Nanobody substitutions against ribosomal protein bL27

The target is large ribosomal subunit protein bL27.

Target sequence: MKLYGGQAAIAGNIIVRQRGTKFWPGEGVGMGKDHTIFATTDGAVKFHKGLKNRTFISVLPVAEAAE

Starting nanobody, numbered sequentially along the chain: EVQLVESGGGLVQPGGSLTLSCAASGFTFSAHSMAWYRQAPGKKRELVAGTNAYGEPNYMDSVKGRFTISRDNAKNSVYLQMNSLRAEDTAVYYCATLIIDDDVPRKVWGQGTLVTVSS

Modelled complex:
């Protein structure tokens, strides 16, 4: 089970549970001992190809509108 | 428009239990992650528990095994079952979600519900 690209994730949210490393952690994402991928920050979930043609999951952070 | 309304807070003795509820409206609840935060007096608001759209939970370390987050998509509600309560759990508890408007994520908060754990 996994979140869709473009969905919002809150820090700590599980993004995908997996038995191996089908998906790899990108920016704003961590991986647990059981290879579960989770958000480390609030933001939008993105799937993208990276090194060694692996599929990475990143969370693009909330844009800060400081004023 | 988007509204989150918390309820269920109160005064409870250490070791006791409470169930918090959050009623959501104004967005597609079943497609959104939900979270509970808390803020003790003089402290920053901190994430307590979250759940993704599929109901998979995550918890801060200090509440694991004691708190359970759940959601009921038919009732547009998220719950926090709090067991084995301690004085350190005293805080205002907030329900939250993240909404993406025009490609900009923003967090939406409820008004909060007070939980006091006191002997």
């Amino acid at each position: 089970m996994k979140l869709y690209g473009g969905q919002a994730a809150i820090a700590g949210n599980i993004i995908v549970r997996q038995r191996g490393t089908k998906f790899w952690p990108g920016e704003g994402v961590g991986m647990g001992k059981d290879h579960t991928i989770f958000a480390t920050t609030d933001g939008a979930v993105k799937f993208h190809k990276g090194l060694k043609n692996r599929t990475f999951i990143s969370v693009l952070p909330v844009a800060e509108a400081a004023e | 428009e988007v509204q989150l309304v918390e309820s269920g807070g109160g005064l409870v003795q250490p070791g006791g239990s409470l169930t918090l509820s959050c009623a959501a409206s104004g967005f597609t609840f079943s497609a959104h992650s939900m979270a509970w935060y808390r803020q003790a007096p003089g402290k920053k608001r901190e994430l307590v528990a979250g759940t993704n759209a599929y109901g998979e939970p995550n918890y801060m370390d200090s509440v694991k095994g004691r708190f359970t987050i759940s959601r009921d998509n038919a009732k547009n509600s998220v719950y926090l079952q709090m067991n084995s309560l301690r004085a350190e759990d005293t805080a205002v508890y907030y329900c939250a979600t993240l909404i993406i408007d025009d490609d900009v994520p923003r967090k939406v908060w409820g008004q909060g519900t007070l939980v006091t754990v006191s002997s």

Every structure here, and every gain, loss or tie, is a computed estimate rather than a measurement.

Problem 1. The starting nanobody receives A31N, P57Y and L98F. Its A31 and P57 only graze target Q7 and I14, while L98 in CDR3 rests against target A8, D42, G43 and V62. How does predicted affinity respond?

Solution. Predicted affinity falls, and the start remains the running best. No reliable pose emerges, so the new contacts are unknown. Phenylalanine may be too bulky for the space leucine fills, but any of the three substitutions could be responsible.

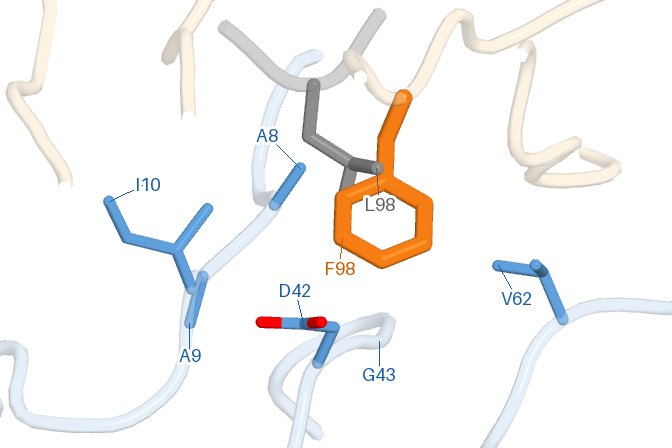
Binder L98F near target A8, D42, G43 and V62, with the old side chain gray, the new one orange and target residues blue. Here and below, any dashes link polar atoms that lie close in one sampled model; the description keeps to bonds found in a majority of the models.

Problem 2. In the binder's CDR2, N52 hydrogen-bonds to the backbone of target I14, and Y54 lies against target M1 and L3 while bonding to the K2 backbone. T97 in CDR3 brushes target I10. What do N52G, Y54D and T97Y do?

Solution. They are computed to be unfavorable, and the binder cannot be placed with confidence. Glycine has no side chain to make the hydrogen bond, and aspartate brings charge to a hydrophobic patch, so both are plausible causes.

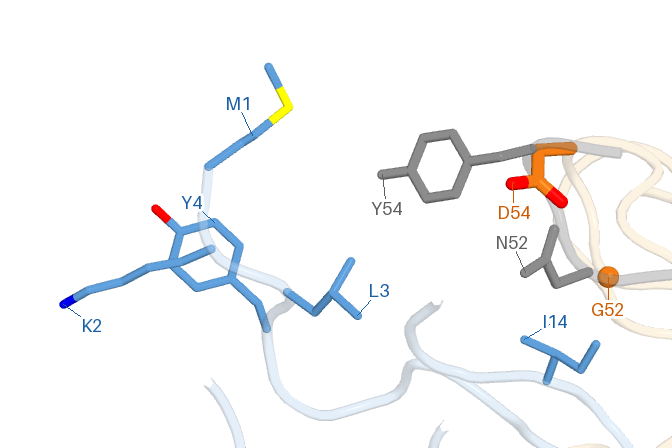
Binder Y54D and N52G, with target M1, K2, L3 and I14.

Problem 3. Binder S33 in CDR1 touches target I10 and hydrogen-bonds to target N13. What follows from S33P alone?

Solution. Predicted affinity rises sharply, making this the running best. P33 gives up the hydrogen bond but sits against target A8, A9 and I10, and binder N52 gains contact with target N13. The compact, nonpolar ring probably suits this hydrophobic stretch, and it may also stiffen the loop.

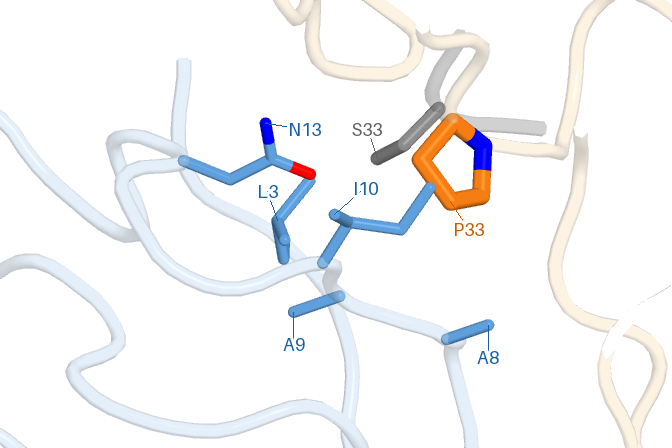
Binder S33P beside target A8, A9, I10 and N13.

Problem 4. With P33 carried forward, this trial adds A35I in CDR1 and T51A in CDR2. Binder A35 rests on target I10, and T51 skims target N13. How does the pair fare?

Solution. The variant is a much poorer predicted binder, with no dependable pose. Isoleucine may crowd target I10 where a methyl group fits, although T51A is not tested separately.

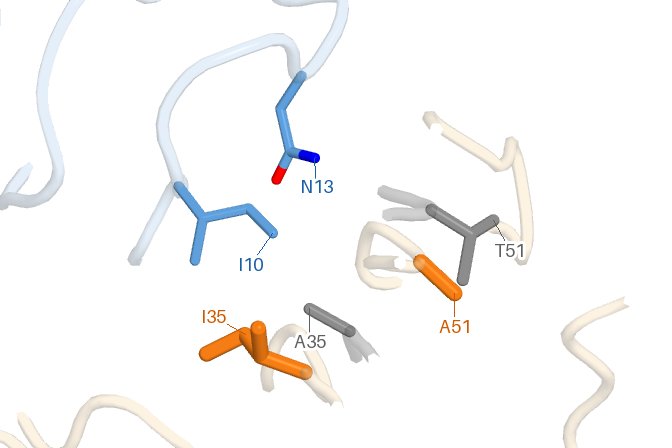
Binder A35I and T51A, with target I10 and N13.

Problem 5. Binder A31 lightly touches target Q7, Y54 covers target M1 and L3, and L98 meets target A8, D42 and G43. What is the effect of A31K, Y54F and L98G?

Solution. The set is predicted to destabilize the complex severely, and the binding geometry is uncertain. L98G is the likeliest cause, since it removes a whole hydrophobic side chain from the interface and adds flexibility to CDR3.

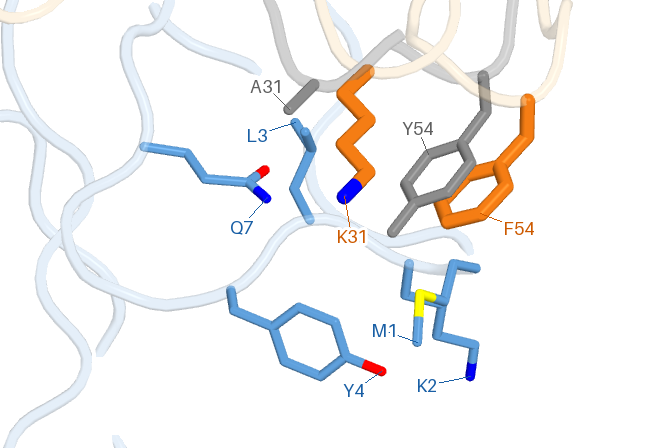
Binder Y54F and A31K near target M1, L3 and Q7.

Problem 6. Binder N52 lies against target N13 and hydrogen-bonds to the target backbone at I14. What happens with N52Y by itself?

Solution. Predicted affinity falls steeply. No trustworthy pose results, but the loss belongs to this one substitution. The aromatic ring probably cannot fit where the short amide reaches the target's backbone.

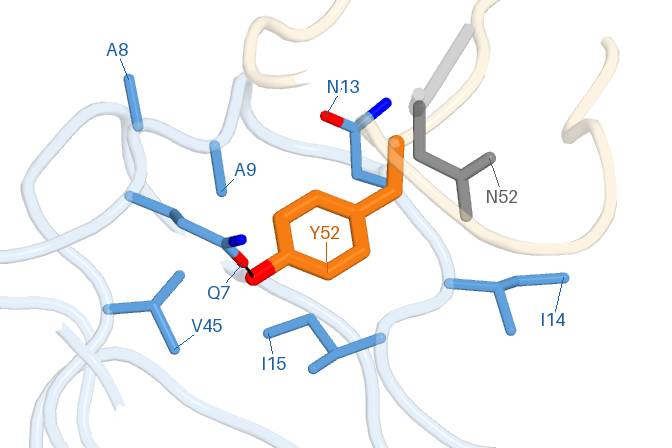
Binder N52Y among target A8, A9, N13 and I14.

Problem 7. Y54F now comes alone, removing the hydroxyl from the binder ring that lies on target M1 and L3. Does it matter?

Solution. Predicted affinity is essentially unchanged, and the running best keeps Y54. F54 touches the same two residues, suggesting that the ring matters more than the hydroxyl. This also points to the other substitutions as the trouble in trial 5.

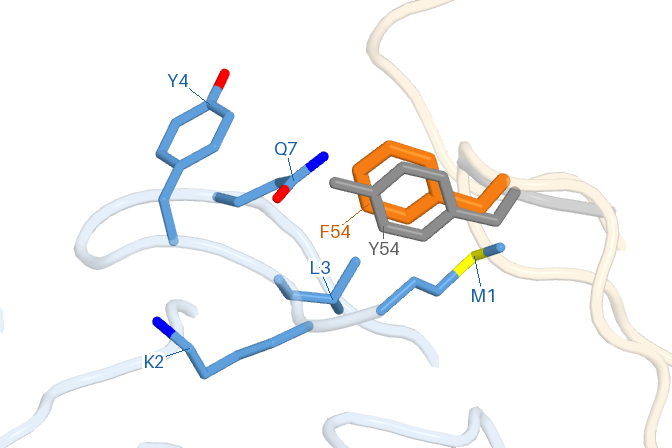
Binder Y54F beside target M1, K2 and L3.

Problem 8. In CDR2, binder E56 touches target I14 and forms a salt bridge with target R17, while T51 hardly reaches target N13. How do T51I and E56R compare with the running best?

Solution. They are expected to hurt. I51 remains marginal to the interface, whereas R56 lies against target I14 and R17, bringing two positive charges together. Repulsion in place of attraction is the likely explanation, though T51I may contribute.

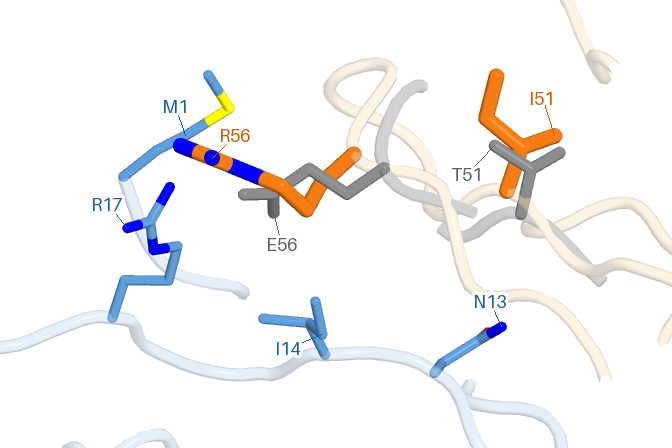
Binder E56R and T51I, with target N13, I14 and R17.

Problem 9. Binder A35 contacts target I10, and P57 grazes target I14. Nearby in CDR2, N58 rests on target G12 and hydrogen-bonds to target N13. What comes of A35L, P57Q and N58Q?

Solution. The combination is computed to be highly unfavorable, leaving no credible pose. Leucine may overfill position 35, the longer amide at 58 may miss its partner, and losing proline may loosen CDR2. The trial cannot separate these effects.

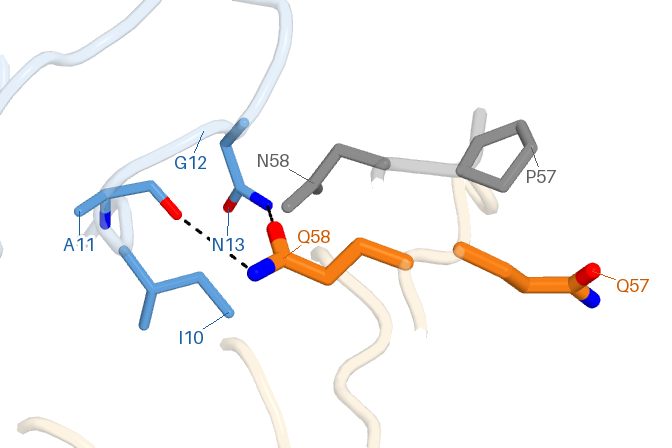
Binder N58Q and P57Q near target A11, G12 and N13.

Problem 10. This trial pairs N52Y with E56M. Binder N52 bonds to the backbone of target I14, and E56 pairs with target R17. Where does the variant rank?

Solution. It is a far poorer predicted binder than the running best, and its placement is unresolved. N52Y alone gives a large loss too, so little can be learned about methionine except that it fails to compensate.

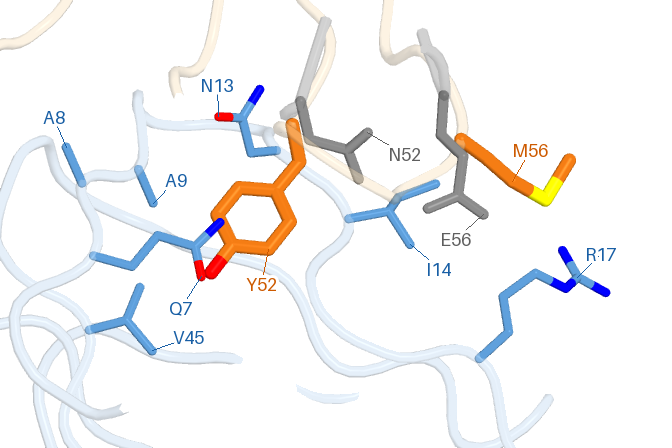
Binder N52Y and E56M, with target N13, I14 and R17.

Problem 11. Binder A31 in CDR1 just reaches target Q7, and E56 contacts target I14 alongside its salt bridge to target R17. What is predicted for A31H with E56Q?

Solution. The pair is predicted to stabilize the complex, and both substitutions enter the running best. H31 still only brushes target Q7, while Q56 keeps the I14 contact without the salt bridge. The contacts do not explain the gain. One possibility is that a neutral amide sheds water more easily than a carboxylate beside hydrophobic I14.

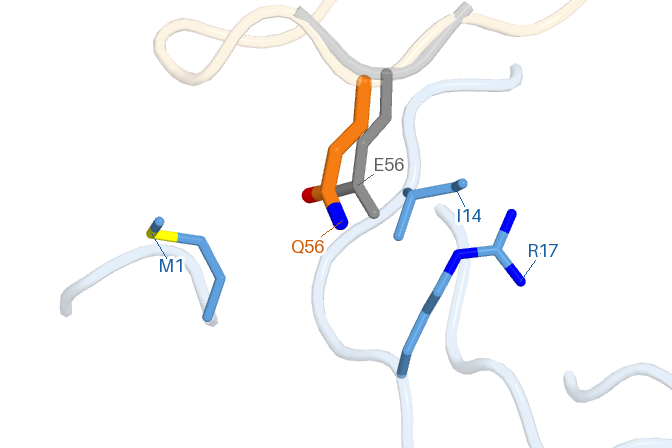
Binder E56Q beside target M1, I14 and R17.

Problem 12. Binder M34 in CDR1, and T51 and A53 in CDR2, make only glancing contact with target I10, N13 and Q7, respectively. How does the design take M34I, T51Y and A53Q?

Solution. Predicted affinity falls a long way, and no pose is convincing. The larger side chains at 51 and 53 may distort CDR2, or branching at 34 may disturb the nanobody's own packing.

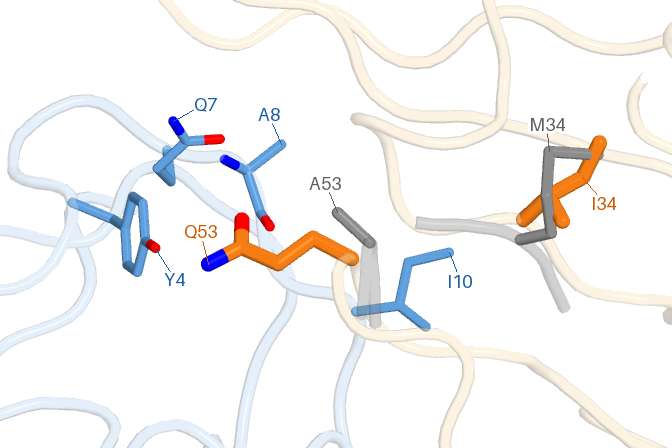
Binder A53Q and M34I near target Y4, Q7, A8 and I10.

Problem 13. Binder A35 sits on target I10, and Y54 on target M1 and L3. What do A35V and Y54L do together?

Solution. They are expected to hurt badly. Yet V35 still meets target I10, L54 touches target M1, K2 and L3, and binder L98 gains contact with I10, so the contacts alone do not account for the loss. Valine may strain a tight fit, or leucine may be a poor substitute for a flat ring.

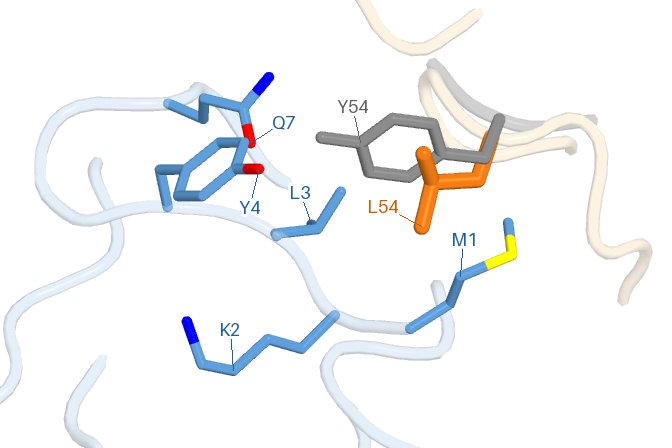
Binder Y54L beside target M1, K2 and L3.

Problem 14. Binder Q56 lies against target I14, and K107 in CDR3 forms a salt bridge with target D42. Which way do Q56E and K107R move the prediction?

Solution. Predicted affinity falls. E56 regains the bridge to target R17 and touches target M1 and I14, while R107 keeps the D42 bridge and reaches target V62. Binder Y37 and N58 add hydrogen bonds to target D42 and the A11 backbone, and binder L47 meets target I10, but N52 loses touch with target L3. The added contacts leave the decline unexplained, although it agrees with trial 11 in suggesting that glutamine suits position 56.

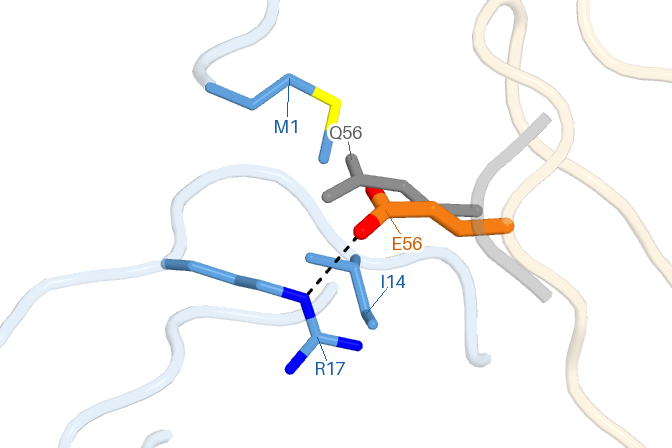
Binder Q56E, with target M1, I14 and R17.

Problem 15. Binder N52 contacts target L3 and N13 and bonds to the I14 backbone. P57 skims target I14, and V104 in CDR3 skims target A63. What is the result of N52S, P57N and V104E?

Solution. The set is computed to be strongly unfavorable, with no reliable structure to inspect. Serine may be too short to make the backbone hydrogen bond. That fits the losses in every trial replacing N52, though the other substitutions may share the blame.

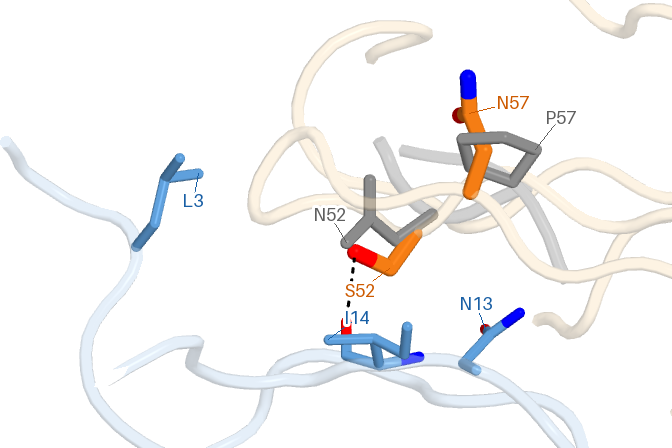
Binder N52S and P57N near target L3, N13 and I14.

Problem 16. Binder P33 rests on target A8, A9 and I10, and K107 pairs with target D42. How do P33S and K107R fare?

Solution. Together they are predicted to destabilize the complex greatly, and the pose becomes uncertain. Because P33S reverses the substitution isolated in trial 3, losing proline's fit to the hydrophobic stretch is the probable cause.

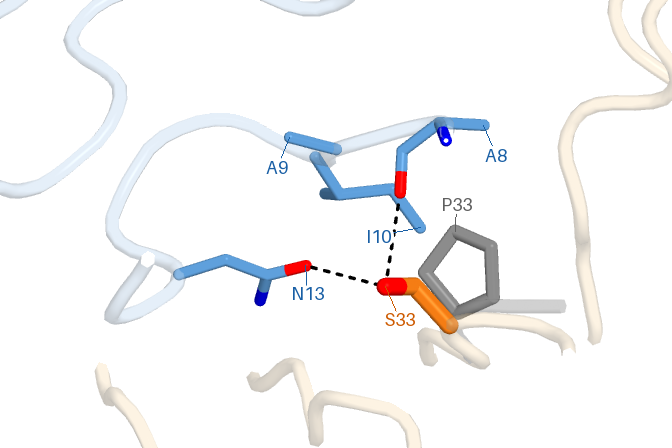
Binder P33S beside target A8, A9, I10 and N13.

Problem 17. Binder A96, at the base of CDR3, scarcely touches target I10. What does the larger side chain of A96I do?

Solution. It makes a poorer predicted binder. I96 now lies against target I10, and binder Y54 gains contact with target K2, neither of which explains the loss. The branched side chain may crowd its neighbors or shift CDR3.

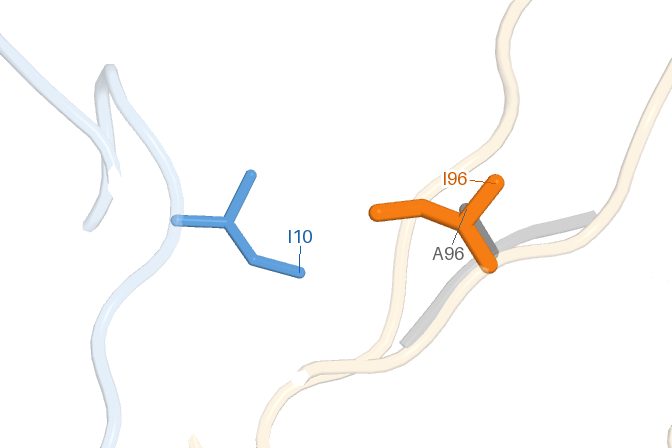
Binder A96I next to target I10.

Problem 18. Binder H31 grazes target Q7. In CDR3, P105 sits against target G43 and V62, and K107 bridges to target D42. What follows from H31A, P105S and K107R?

Solution. Predicted affinity rises, and this variant becomes the running best. S105 touches target V62 and hydrogen-bonds to its backbone, while its own backbone bonds to those of target A63 and A65. R107 keeps the salt bridge, and A31 stays peripheral. Binder L47 and L98 gain contact with target I10, and I100 with target V62, while P33 loses target A9 and L98 loses target G43. Serine offers a hydroxyl and a backbone NH that proline lacks, which plausibly drives the gain, though no trial isolates it.

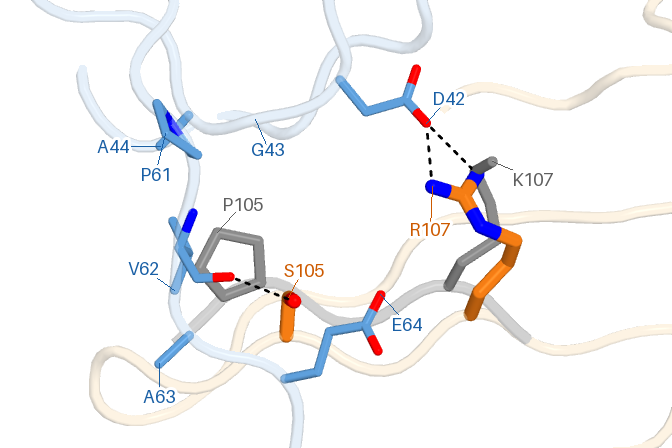
Binder P105S and K107R near target D42, V62, A63 and E64.

The best design overall comes from trial 18 and differs from the start by S33P, E56Q, P105S and K107R. It is a far better predicted binder than the start, and its interface is modelled with moderate confidence.

Final sequence: EVQLVESGGGLVQPGGSLTLSCAASGFTFSAHPMAWYRQAPGKKRELVAGTNAYGQPNYMDSVKGRFTISRDNAKNSVYLQMNSLRAEDTAVYYCATLIIDDDVSRRVWGQGTLVTVSS

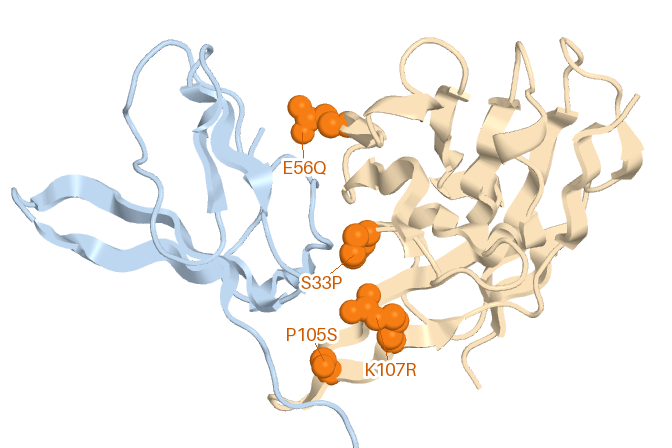
The whole final complex, with the target pale blue, the binder pale orange and the side chains that differ from the start as orange spheres.

The predictions favor a binder that covers target A8 and I10 with closely fitted nonpolar side chains: proline at 33, alanine at 35 and leucine at 98, supported by framework L47 and CDR3 I100. Proline at 33 has the clearest evidence. In CDR2, they favor asparagine at 52 for the backbone of target I14 and an aromatic ring at 54 over target M1 and L3. Less directly, they support neutral glutamine at 56 beside target I14 and asparagine at 58 for target N13. In CDR3, the preferred combination has serine at 105 bonding to the target's C-terminal backbone and a positive side chain at 107 facing target D42.

The predictions argue against added bulk at binder positions 35, 52 and 96, a positive charge at 56 near target R17, and replacing L98 with glycine or phenylalanine. Of these warnings, only those at 52 and 96 rest on single substitutions. On this target, an extra contact or salt bridge does not by itself mean higher predicted affinity.